# Substitutions in an antibody Fv modelled against an iron-sulfur cluster biosynthesis protein

## The starting design

The starting design was an antibody Fv of 230 residues, modelled against an iron-sulfur cluster biosynthesis protein from Micrococcales. Nothing here was measured: all structures and binding effects were computed.

Target sequence: MLTVTENARTAVGTLAEQAGVPAEGGLRIAQSADQPGNFELALVPAPQPEDQVVDEQGQTHVFVDSEAAIALATLELDAQPSTEGPGFVLSPQHD

Starting design: VH: QVQLQESGPGLVQPSQSLSITCTVSGFSLTDYDVHWVRQSPGKGLEWLGVIYGFGIPLYNAAFISRLSISKDNSKSQVFFKMNSLQTNDTAIYFCVRSERGEKYLAYWGQGTLVTVSA VL: DVLMTQTPLSLPVSLGDQASISCRSSQTLLDKNGNTYLEWYLQKPGQSPKLLIYKVSNRYSGVPDRFSGSGSGTDFTLKISRVEAADLGVYYCFQTTKYPATFGGGTKLEIK

Backbone model:
Amino acid sequence: MLTVTENARTAVGTLAEQAGVPAEGGLRIAQSADQPGNFELALVPAPQPEDQVVDEQGQTHVFVDSEAAIALATLELDAQPSTEGPGFVLSPQHD
Amino acid sequence: QVQLQESGPGLVQPSQSLSITCTVSGFSLTDYDVHWVRQSPGKGLEWLGVIYGFGIPLYNAAFISRLSISKDNSKSQVFFKMNSLQTNDTAIYFCVRSERGEKYLAYWGQGTLVTVSA
Amino acid sequence: DVLMTQTPLSLPVSLGDQASISCRSSQTLLDKNGNTYLEWYLQKPGQSPKLLIYKVSNRYSGVPDRFSGSGSGTDFTLKISRVEAADLGVYYCFQTTKYPATFGGGTKLEIK
């Protein structure tokens, strides 16, 4: 299952609050329709019916499309500062 | 000076996809959010979504299954794509910049008319 | 979604009259931090909408002081103290307090 770092949870929470997204909403990760093998990120008001819900304790939500969930199962979502705002990064999980 | 200019196909057949490019000048896409709004005779003004300066979009739930917004900061372009168009998607489509750190829609493009007709 | 209802749909006036346009929301637009994000736009024929008022009562840069906004909760009003020819067109309220952002249906200000 995709893991989410504290930095990423904080970034998602900040973005969702600023955007006025409902409490049940969050960040969704799905495979790109235009570039297969790549992922797209979006804020969403609620999970899609088939989404995997990646919750940590707290009020931050990350959702993963069912097809993307297989590809993301060994990865970690992190957030790092960048010149264009917080940058989300997927990297291998530590054992 | 701030400008936004939409460029779209004009005419689209039902069930086809719509692609619109918004070319901006006078500001950096990394610093400002760009919204998409459409206007149709029957439904008036509708907010479709936004792409934030940090590159994440938020879509109106009514359109989330068929709408994609992306951008290329280096080209000063925002890309709007909507799938599965029907005749009631006929509208003028606008890209709109809000003020930095604000939600209000201060700078509008001129709009591009998209007609969906069999 | 928050429904935004504007009245009247059409408002015929003589130049120099005072005009008043109402916008009512189906839910309160007061957020948990005490902010209300209610805006007014004017669209003249053949043009894009133009921002007049933000956060209920703040005039955007360059907007004449004959335009004033007021209201709270679910009831909001735009007033024009002395209508000029440049003021004719369709007025829209717009809320960004609640997702998704929604527009009112418009009020056409026109000459009698």
């Amino acid at each position: 299952m995709l893991t989410v770092t504290e930095n990423a949870r904080t970034a998602v929470g900040t973005l969702a609050e600023q955007a006025g997204v409902p409490a049940e909403g969050g960040l969704r990760i799905a495979q790109s329709a235009d570039q297969p093998g790549n992922f797209e990120l979006a804020l969403v008001p609620a999970p899609q019916p088939e989404d995997q819900v990646v919750d940590e304790q707290g009020q931050t939500h990350v959702f993963v499309d069912s097809e993307a969930a297989i590809a993301l199962a060994t990865l970690e979502l992190d957030a790092q500062p960048s010149t264009e705002g917080p940058g989300f990064v997927l990297s291998p999980q530590h054992d | 000076q701030v400008q936004l200019q939409e460029s779209g196909p004009g005419l689209v057949q039902p069930s086809q996809s719509l692609s619109i490019t918004c070319t901006v000048s006078g500001f950096s896409l990394t610093d400002y959010d760009v919204h998409w709004v459409r206007q149709s005779p029957g439904k008036g003004l509708e907010w479709l979504g936004v792409i934030y300066g940090f590159g994440i979009p938020l879509y109106n739930a009514a359109f989330i299954s068929r709408l994609s917004i992306s951008k290329d900061n280096s080209k000063s372009q925002v890309f709007f794509k909507m799938n599965s168009l029907q005749t009631n998607d006929t509208a003028i489509y606008f890209c709109v910049r809000s003020e930095r750190g604000e939600k209000y829609l201060a700078y509008w493009g001129q709009g591009t008319l998209v007609t969906v007709s069999a | 979604d928050v429904l935004m209802t504007q009245t009247p749909l059409s408002l015929p006036v003589s130049l120099g009259d005072q005009a008043s346009i109402s916008c009512r929301s189906s839910q309160t637009l007061l957020d948990k931090n005490g902010n209300t994000y209610l805006e007014w736009y004017l669209q003249k024929p053949g043009q894009s909408p133009k921002l007049l008022i933000y956060k209920v009562s703040n005039r955007y840069s360059g907007v004449p002081d004959r335009f004033s906004g007021s209201g709270s909760g679910t009831d909001f009003t735009l007033k024009i103290s002395r209508v000029e020819a440049a003021d004719l067109g369709v007025y829209y309220c717009f809320q960004t307090t609640k997702y998704p952002a929604t527009f009112g249906g418009g009020t056409k200000l026109e000459i009698k």

Residues are numbered sequentially along each chain, without an antibody numbering scheme.

The Fv sat on the target mainly through CDR-H2. Heavy-chain I56, P57 and L58 lay along the target strand spanning L41 to L43, with P57 forming a backbone hydrogen bond to L43. Heavy-chain L58 also reached target V21, and heavy-chain F54 rested on L15 in a target helix.

Around this patch, heavy-chain T30 met target E84, and light-chain Y99 lay against target P22 and P45. In the heavy-chain framework, I64 touched target V44 and K81 formed a salt bridge with target D34. Each mutant was built on, and compared with, the best design so far, called the baseline.

## Light-chain Y99H

The predicted binding verdict for light-chain Y99H was no change. The smaller ring at this CDR-L3 position kept target P45 but lost P22, while heavy-chain Y52, F54 and I56 picked up contact with target L43. These shifts may have offset each other. The starting design remained the baseline.

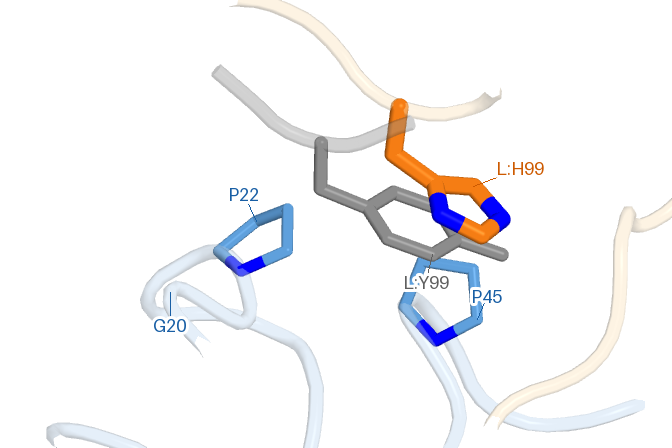
Light-chain Y99H near target G20, P22 and P45, with the old side chain in gray, the new one in orange and target residues in blue. Here and below, any dashes link polar atoms that lie close in one sampled model; the discussion ignores those that don't recur across predictions.

## Heavy-chain G53R

Applied to the baseline, heavy-chain G53R was predicted to favor binding. The CDR-H2 glycine had only grazed target E84, and the arginine did little more, brushing E84 and Q18. Light-chain Y99 meanwhile lost target P22. The contacts did not explain the gain, though replacing a flexible glycine may have steadied the loop. G53R was carried forward.

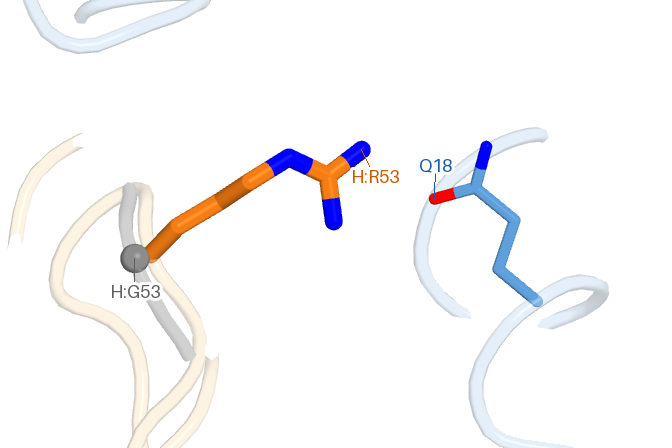
Heavy-chain G53R, shown with target Q18.

## Heavy-chain P57L

With heavy-chain P57L, predicted binding improved. The leucine kept proline's packing on target A42 and its backbone hydrogen bond with L43, and added a backbone bond with L41. Proline has no amide hydrogen to donate, so replacing it probably let CDR-H2 pair more fully with the target strand.

Light-chain Y99 also settled against target G20 and V21, forming a backbone hydrogen bond with G20. Heavy-chain I56 lost target A42, and heavy-chain L58 lost target V21. P57L joined the baseline.

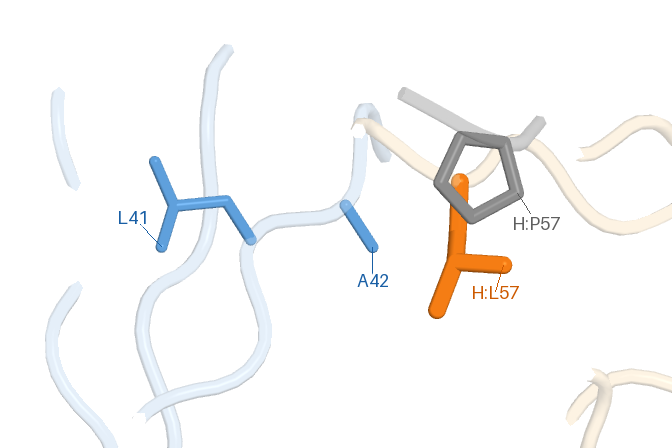
Heavy-chain P57L beside target L41 and A42.

## Light-chain Y99H on the G53R/P57L baseline

In this model, light-chain Y99H appeared to leave the Fv better at binding the target. The histidine retained the backbone hydrogen bond with target G20 and the packing on V21, while the tyrosine's packing on G20 and P45 fell away.

No new contact accounted for the gain, but a smaller ring may have fitted better now that this position lay against the G20 loop. The same substitution had been neutral earlier, so its value depended on the surrounding design. This time it was kept.

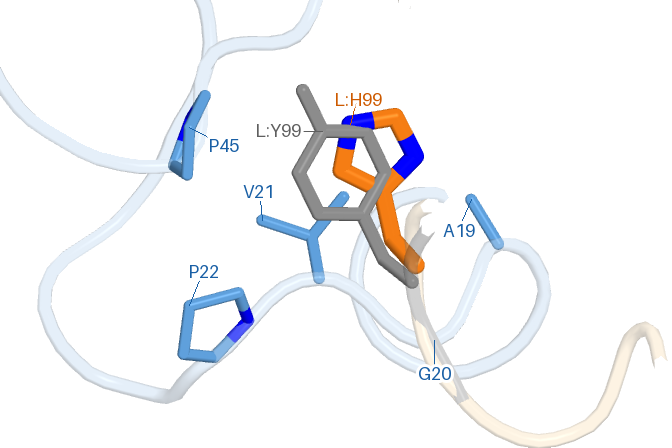
Light-chain Y99H with target A19, G20, V21, P22 and P45.

## Heavy-chain F54N

For heavy-chain F54N, the computed verdict was improved binding. In this baseline, the phenylalanine lay on target G85 and P86. The asparagine instead packed against target E84 and hydrogen-bonded to the backbone of P86, while heavy-chain I56 gained contact with target L43. A small amide plausibly suited this stretch because it could engage backbone groups that a phenyl ring could only cover. F54N was carried forward.

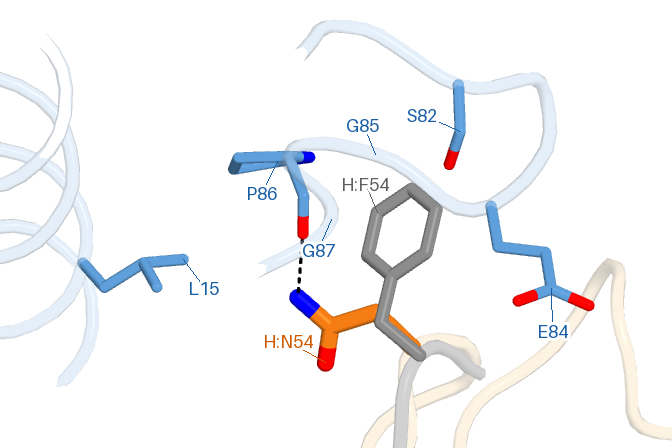
Heavy-chain F54N among target L15, S82, E84, G85, P86 and G87.

## Heavy-chain I56V

Introduced into the baseline, heavy-chain I56V was predicted to be binding-neutral. The isoleucine sat in a hydrophobic patch formed by target L27, L41, L43 and F88. Valine kept L41 and F88 and exchanged the others for L15 and A42. The patch seemed to tolerate a slightly shorter branched side chain. I56 was retained.

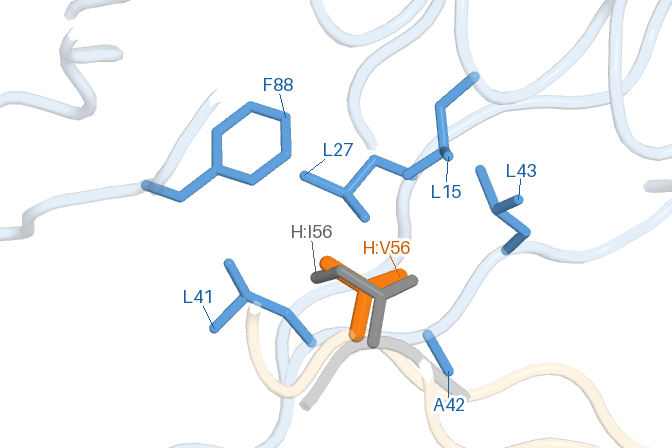
Heavy-chain I56V with target L15, L27, L41, A42, L43 and F88.

## Heavy-chain R100F

Predicted binding held with heavy-chain R100F. The CDR-H3 arginine had hydrogen-bonded to the backbone of target T83, whereas phenylalanine made no lasting contact. That bond apparently contributed little, perhaps because water could replace it. The baseline stood.

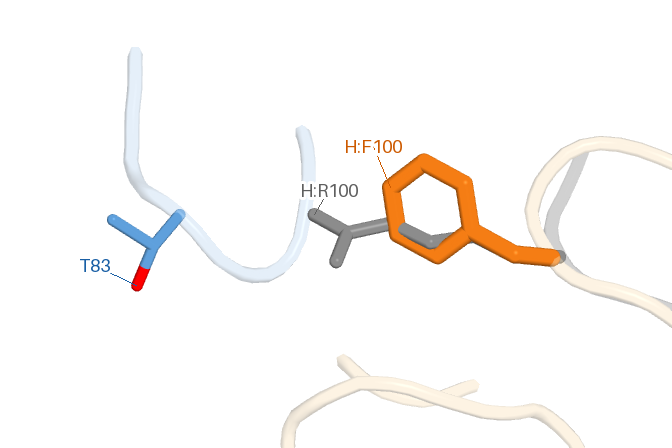
Heavy-chain R100F near target T83.

## Light-chain K98R

As modelled, light-chain K98R left the Fv no better or worse at binding. Lysine and arginine both merely skimmed target G20 from CDR-L3, so the exchange preserved the charge and added no interaction. It was not kept.

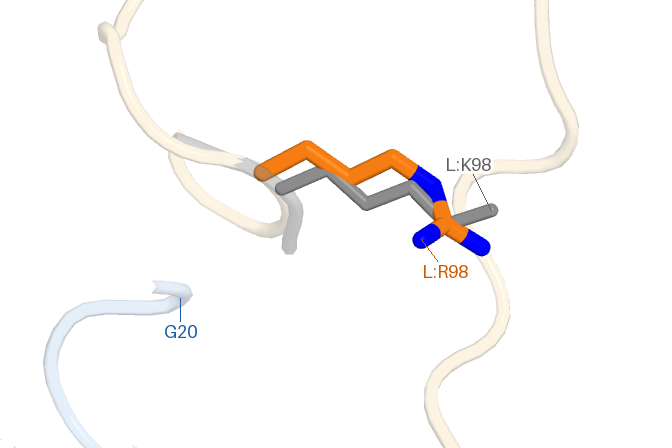
Light-chain K98R near target G20.

## Heavy-chain Y52I

The predicted verdict on heavy-chain Y52I was weaker binding. The tyrosine had only light contact with target A19 and L43, and isoleucine lost even that. The ring may have filled space or supported CDR-H2 in a way that a shorter, branched side chain could not. Y52 stayed.

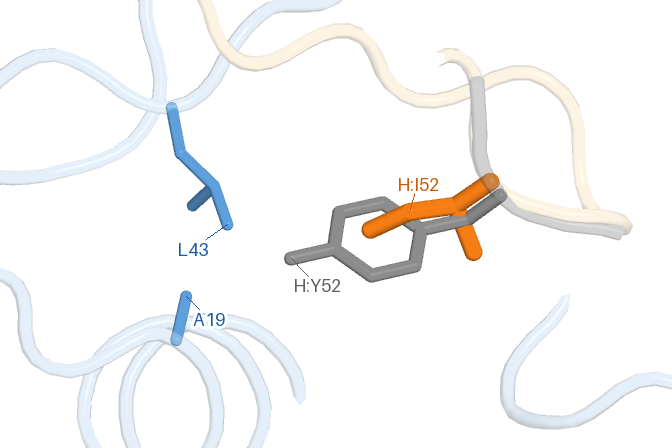
Heavy-chain Y52I with target A19 and L43.

## Heavy-chain R53A

On the baseline, heavy-chain R53A was computed to be neutral for binding. By now the arginine packed on target E84 and hydrogen-bonded to its backbone, and alanine kept only the packing. This suggested that the earlier gain from G53R owed more to replacing glycine than to arginine's charge or reach. The baseline kept R53.

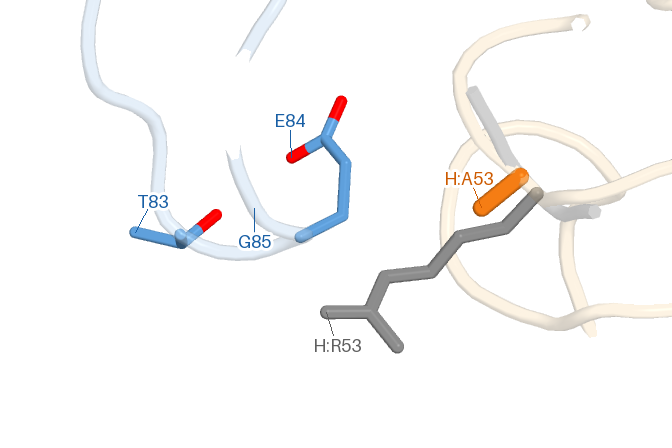
Heavy-chain R53A beside target T83, E84 and G85.

## Heavy-chain T30S

Under heavy-chain T30S, predicted binding held steady. Removing the methyl group from this CDR-H1 residue reduced its packing on target E84 to a glancing touch, suggesting that the contact carried little weight. T30 remained.

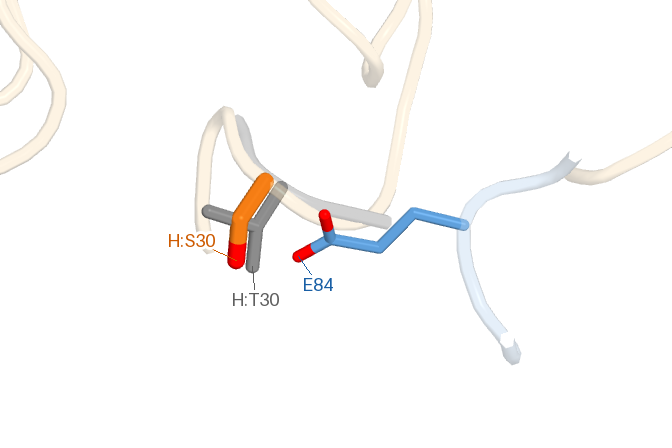
Heavy-chain T30S beside target E84.

## Heavy-chain I56Y

In the model, heavy-chain I56Y made the Fv far worse at binding the target. The tyrosine kept target L41 and L43 and reached L15, but lost L27 and F88. Since valine had been tolerated, the likely problem was a long, hydroxyl-tipped ring that could not settle where compact aliphatic groups fitted. The mutant was discarded.

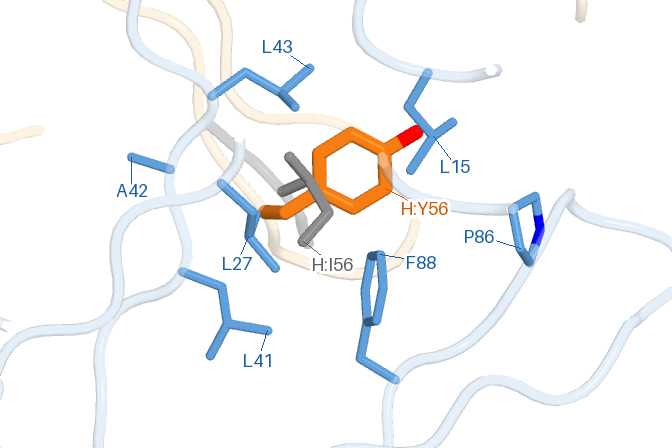
Heavy-chain I56Y among target L15, L27, L41, A42, L43, P86 and F88.

## Heavy-chain L58R

The computed verdict for heavy-chain L58R was much weaker binding. The leucine had packed on target L43, but the mutant could not be placed on the target with confidence, so its contacts could not be read. A long, charged side chain was plausibly a poor match for this nonpolar surface. L58 was retained.

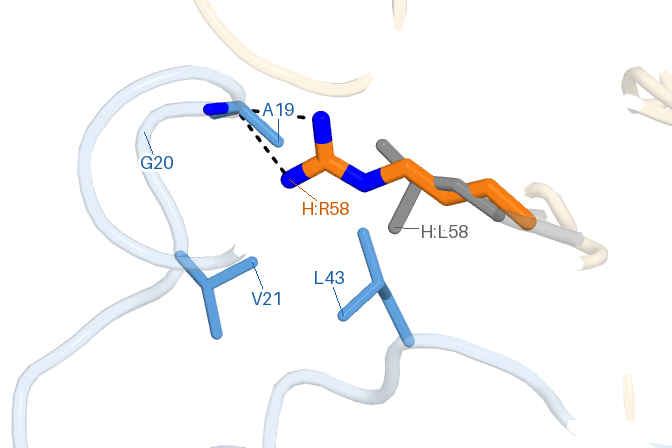
Heavy-chain L58R with target A19, G20, V21 and L43.

## Heavy-chain G55N

Added to the baseline, heavy-chain G55N was predicted to leave binding about the same. Like the glycine, the asparagine hardly reached target L41, so this CDR-H2 position seemed to have room for a side chain but little for it to engage. The baseline was unchanged.

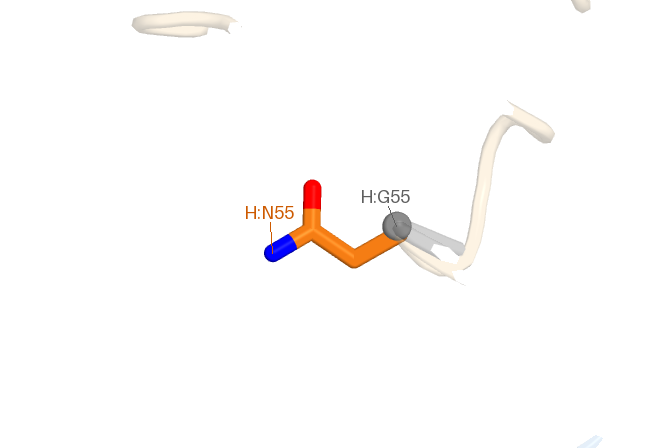
Heavy-chain G55N, with no target residue close enough to be drawn.

## Heavy-chain L58D

With heavy-chain L58D, predicted binding worsened sharply. The aspartate still lay against target L43, but heavy-chain I56 lost its own contact with that residue. A carboxylate is costly to strip of water against a hydrocarbon surface. Together with L58R, this suggested that the position tolerated neither sign of charge. The substitution was dropped.

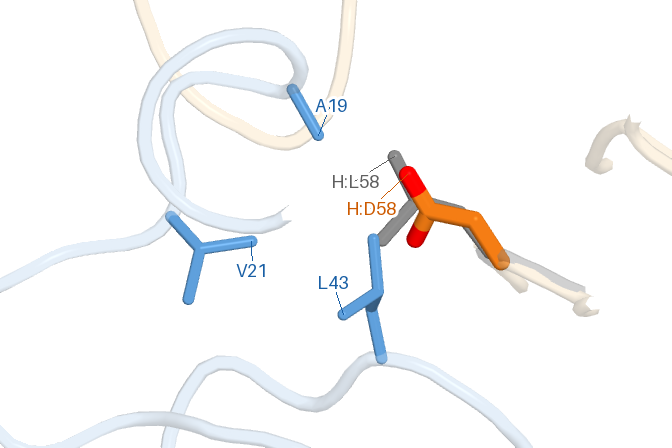
Heavy-chain L58D with target A19, V21 and L43.

## Heavy-chain Y52F

In this model, heavy-chain Y52F appeared neither to help nor to hurt binding. Phenylalanine kept the same faint contacts with target A19 and L43. The hydroxyl therefore seemed dispensable, pointing to the ring as the useful part. The baseline kept tyrosine.

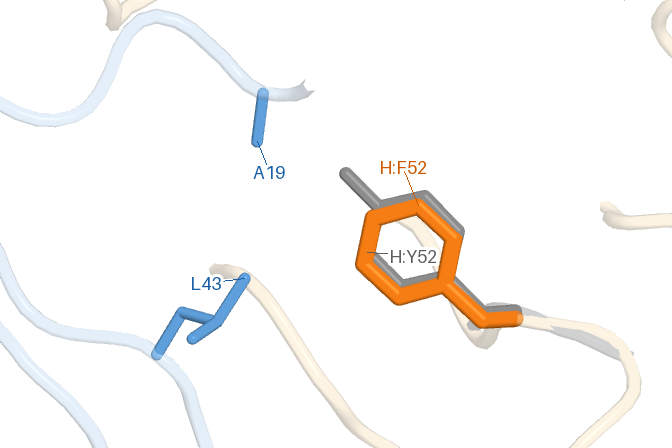
Heavy-chain Y52F with target A19 and L43.

## Heavy-chain Y52T

The predicted verdict for heavy-chain Y52T was far weaker binding. The threonine lost the light contacts with target A19 and L43, and heavy-chain I56 slipped off target L27. With phenylalanine tolerated and both isoleucine and threonine penalized, an aromatic ring here probably helped hold CDR-H2 in place. The mutant was not kept.

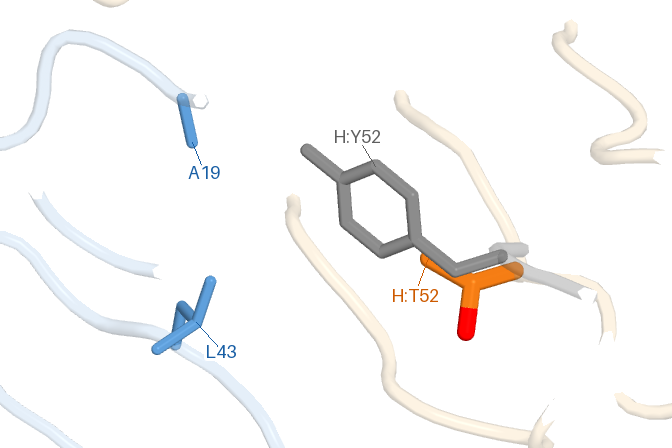
Heavy-chain Y52T with target A19 and L43.

## The final design

The best design combined heavy-chain G53R/F54N/P57L with light-chain Y99H. It was predicted to bind far better than the starting design, and its interface was modelled with confidence.

Final design: VH: QVQLQESGPGLVQPSQSLSITCTVSGFSLTDYDVHWVRQSPGKGLEWLGVIYRNGILLYNAAFISRLSISKDNSKSQVFFKMNSLQTNDTAIYFCVRSERGEKYLAYWGQGTLVTVSA VL: DVLMTQTPLSLPVSLGDQASISCRSSQTLLDKNGNTYLEWYLQKPGQSPKLLIYKVSNRYSGVPDRFSGSGSGTDFTLKISRVEAADLGVYYCFQTTKHPATFGGGTKLEIK

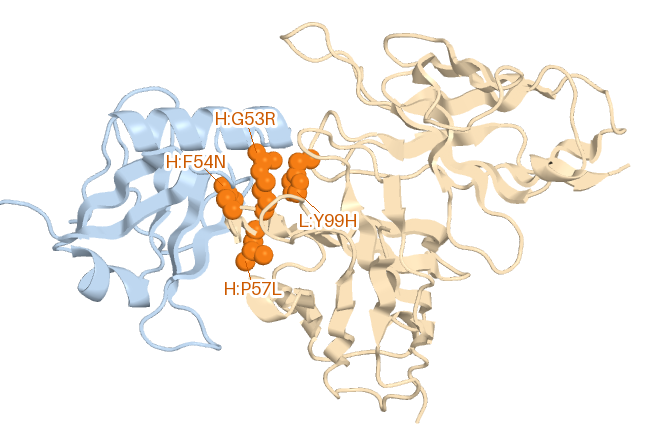
The final complex, with the target in pale blue, the binder in pale orange and the side chains that differ from the start as orange spheres.

## What the predictions favored

The predictions favored an interface carried by CDR-H2 along the target's L41 to L43 strand. Heavy-chain position 57 did better with leucine than proline, probably because its backbone could pair with target L41 as well as L43. On either side, the preference was for aliphatic packing: isoleucine or valine at heavy-chain 56, facing target L41 and F88, and leucine at heavy-chain 58, facing target L43. Heavy-chain 52 called for an aromatic ring despite its slight direct contact.

Along the target's E84 to P86 stretch, asparagine was favored over phenylalanine at heavy-chain 54, and either arginine or alanine served at heavy-chain 53. Histidine was preferred at light-chain 99 once that position lay against target G20 and V21.

Heavy-chain 30, 55 and 100 and light-chain 98 tolerated the substitutions tried. The final model also showed heavy-chain K103 hydrogen-bonded to the backbone of target Q18, and light-chain K32 and N33 engaging target E17 by a salt bridge and a hydrogen bond, but their importance was not tested.

In the heavy chain, the predictions argued most strongly against charge at 58, a bulky tyrosine at 56 and a small, non-aromatic side chain at 52.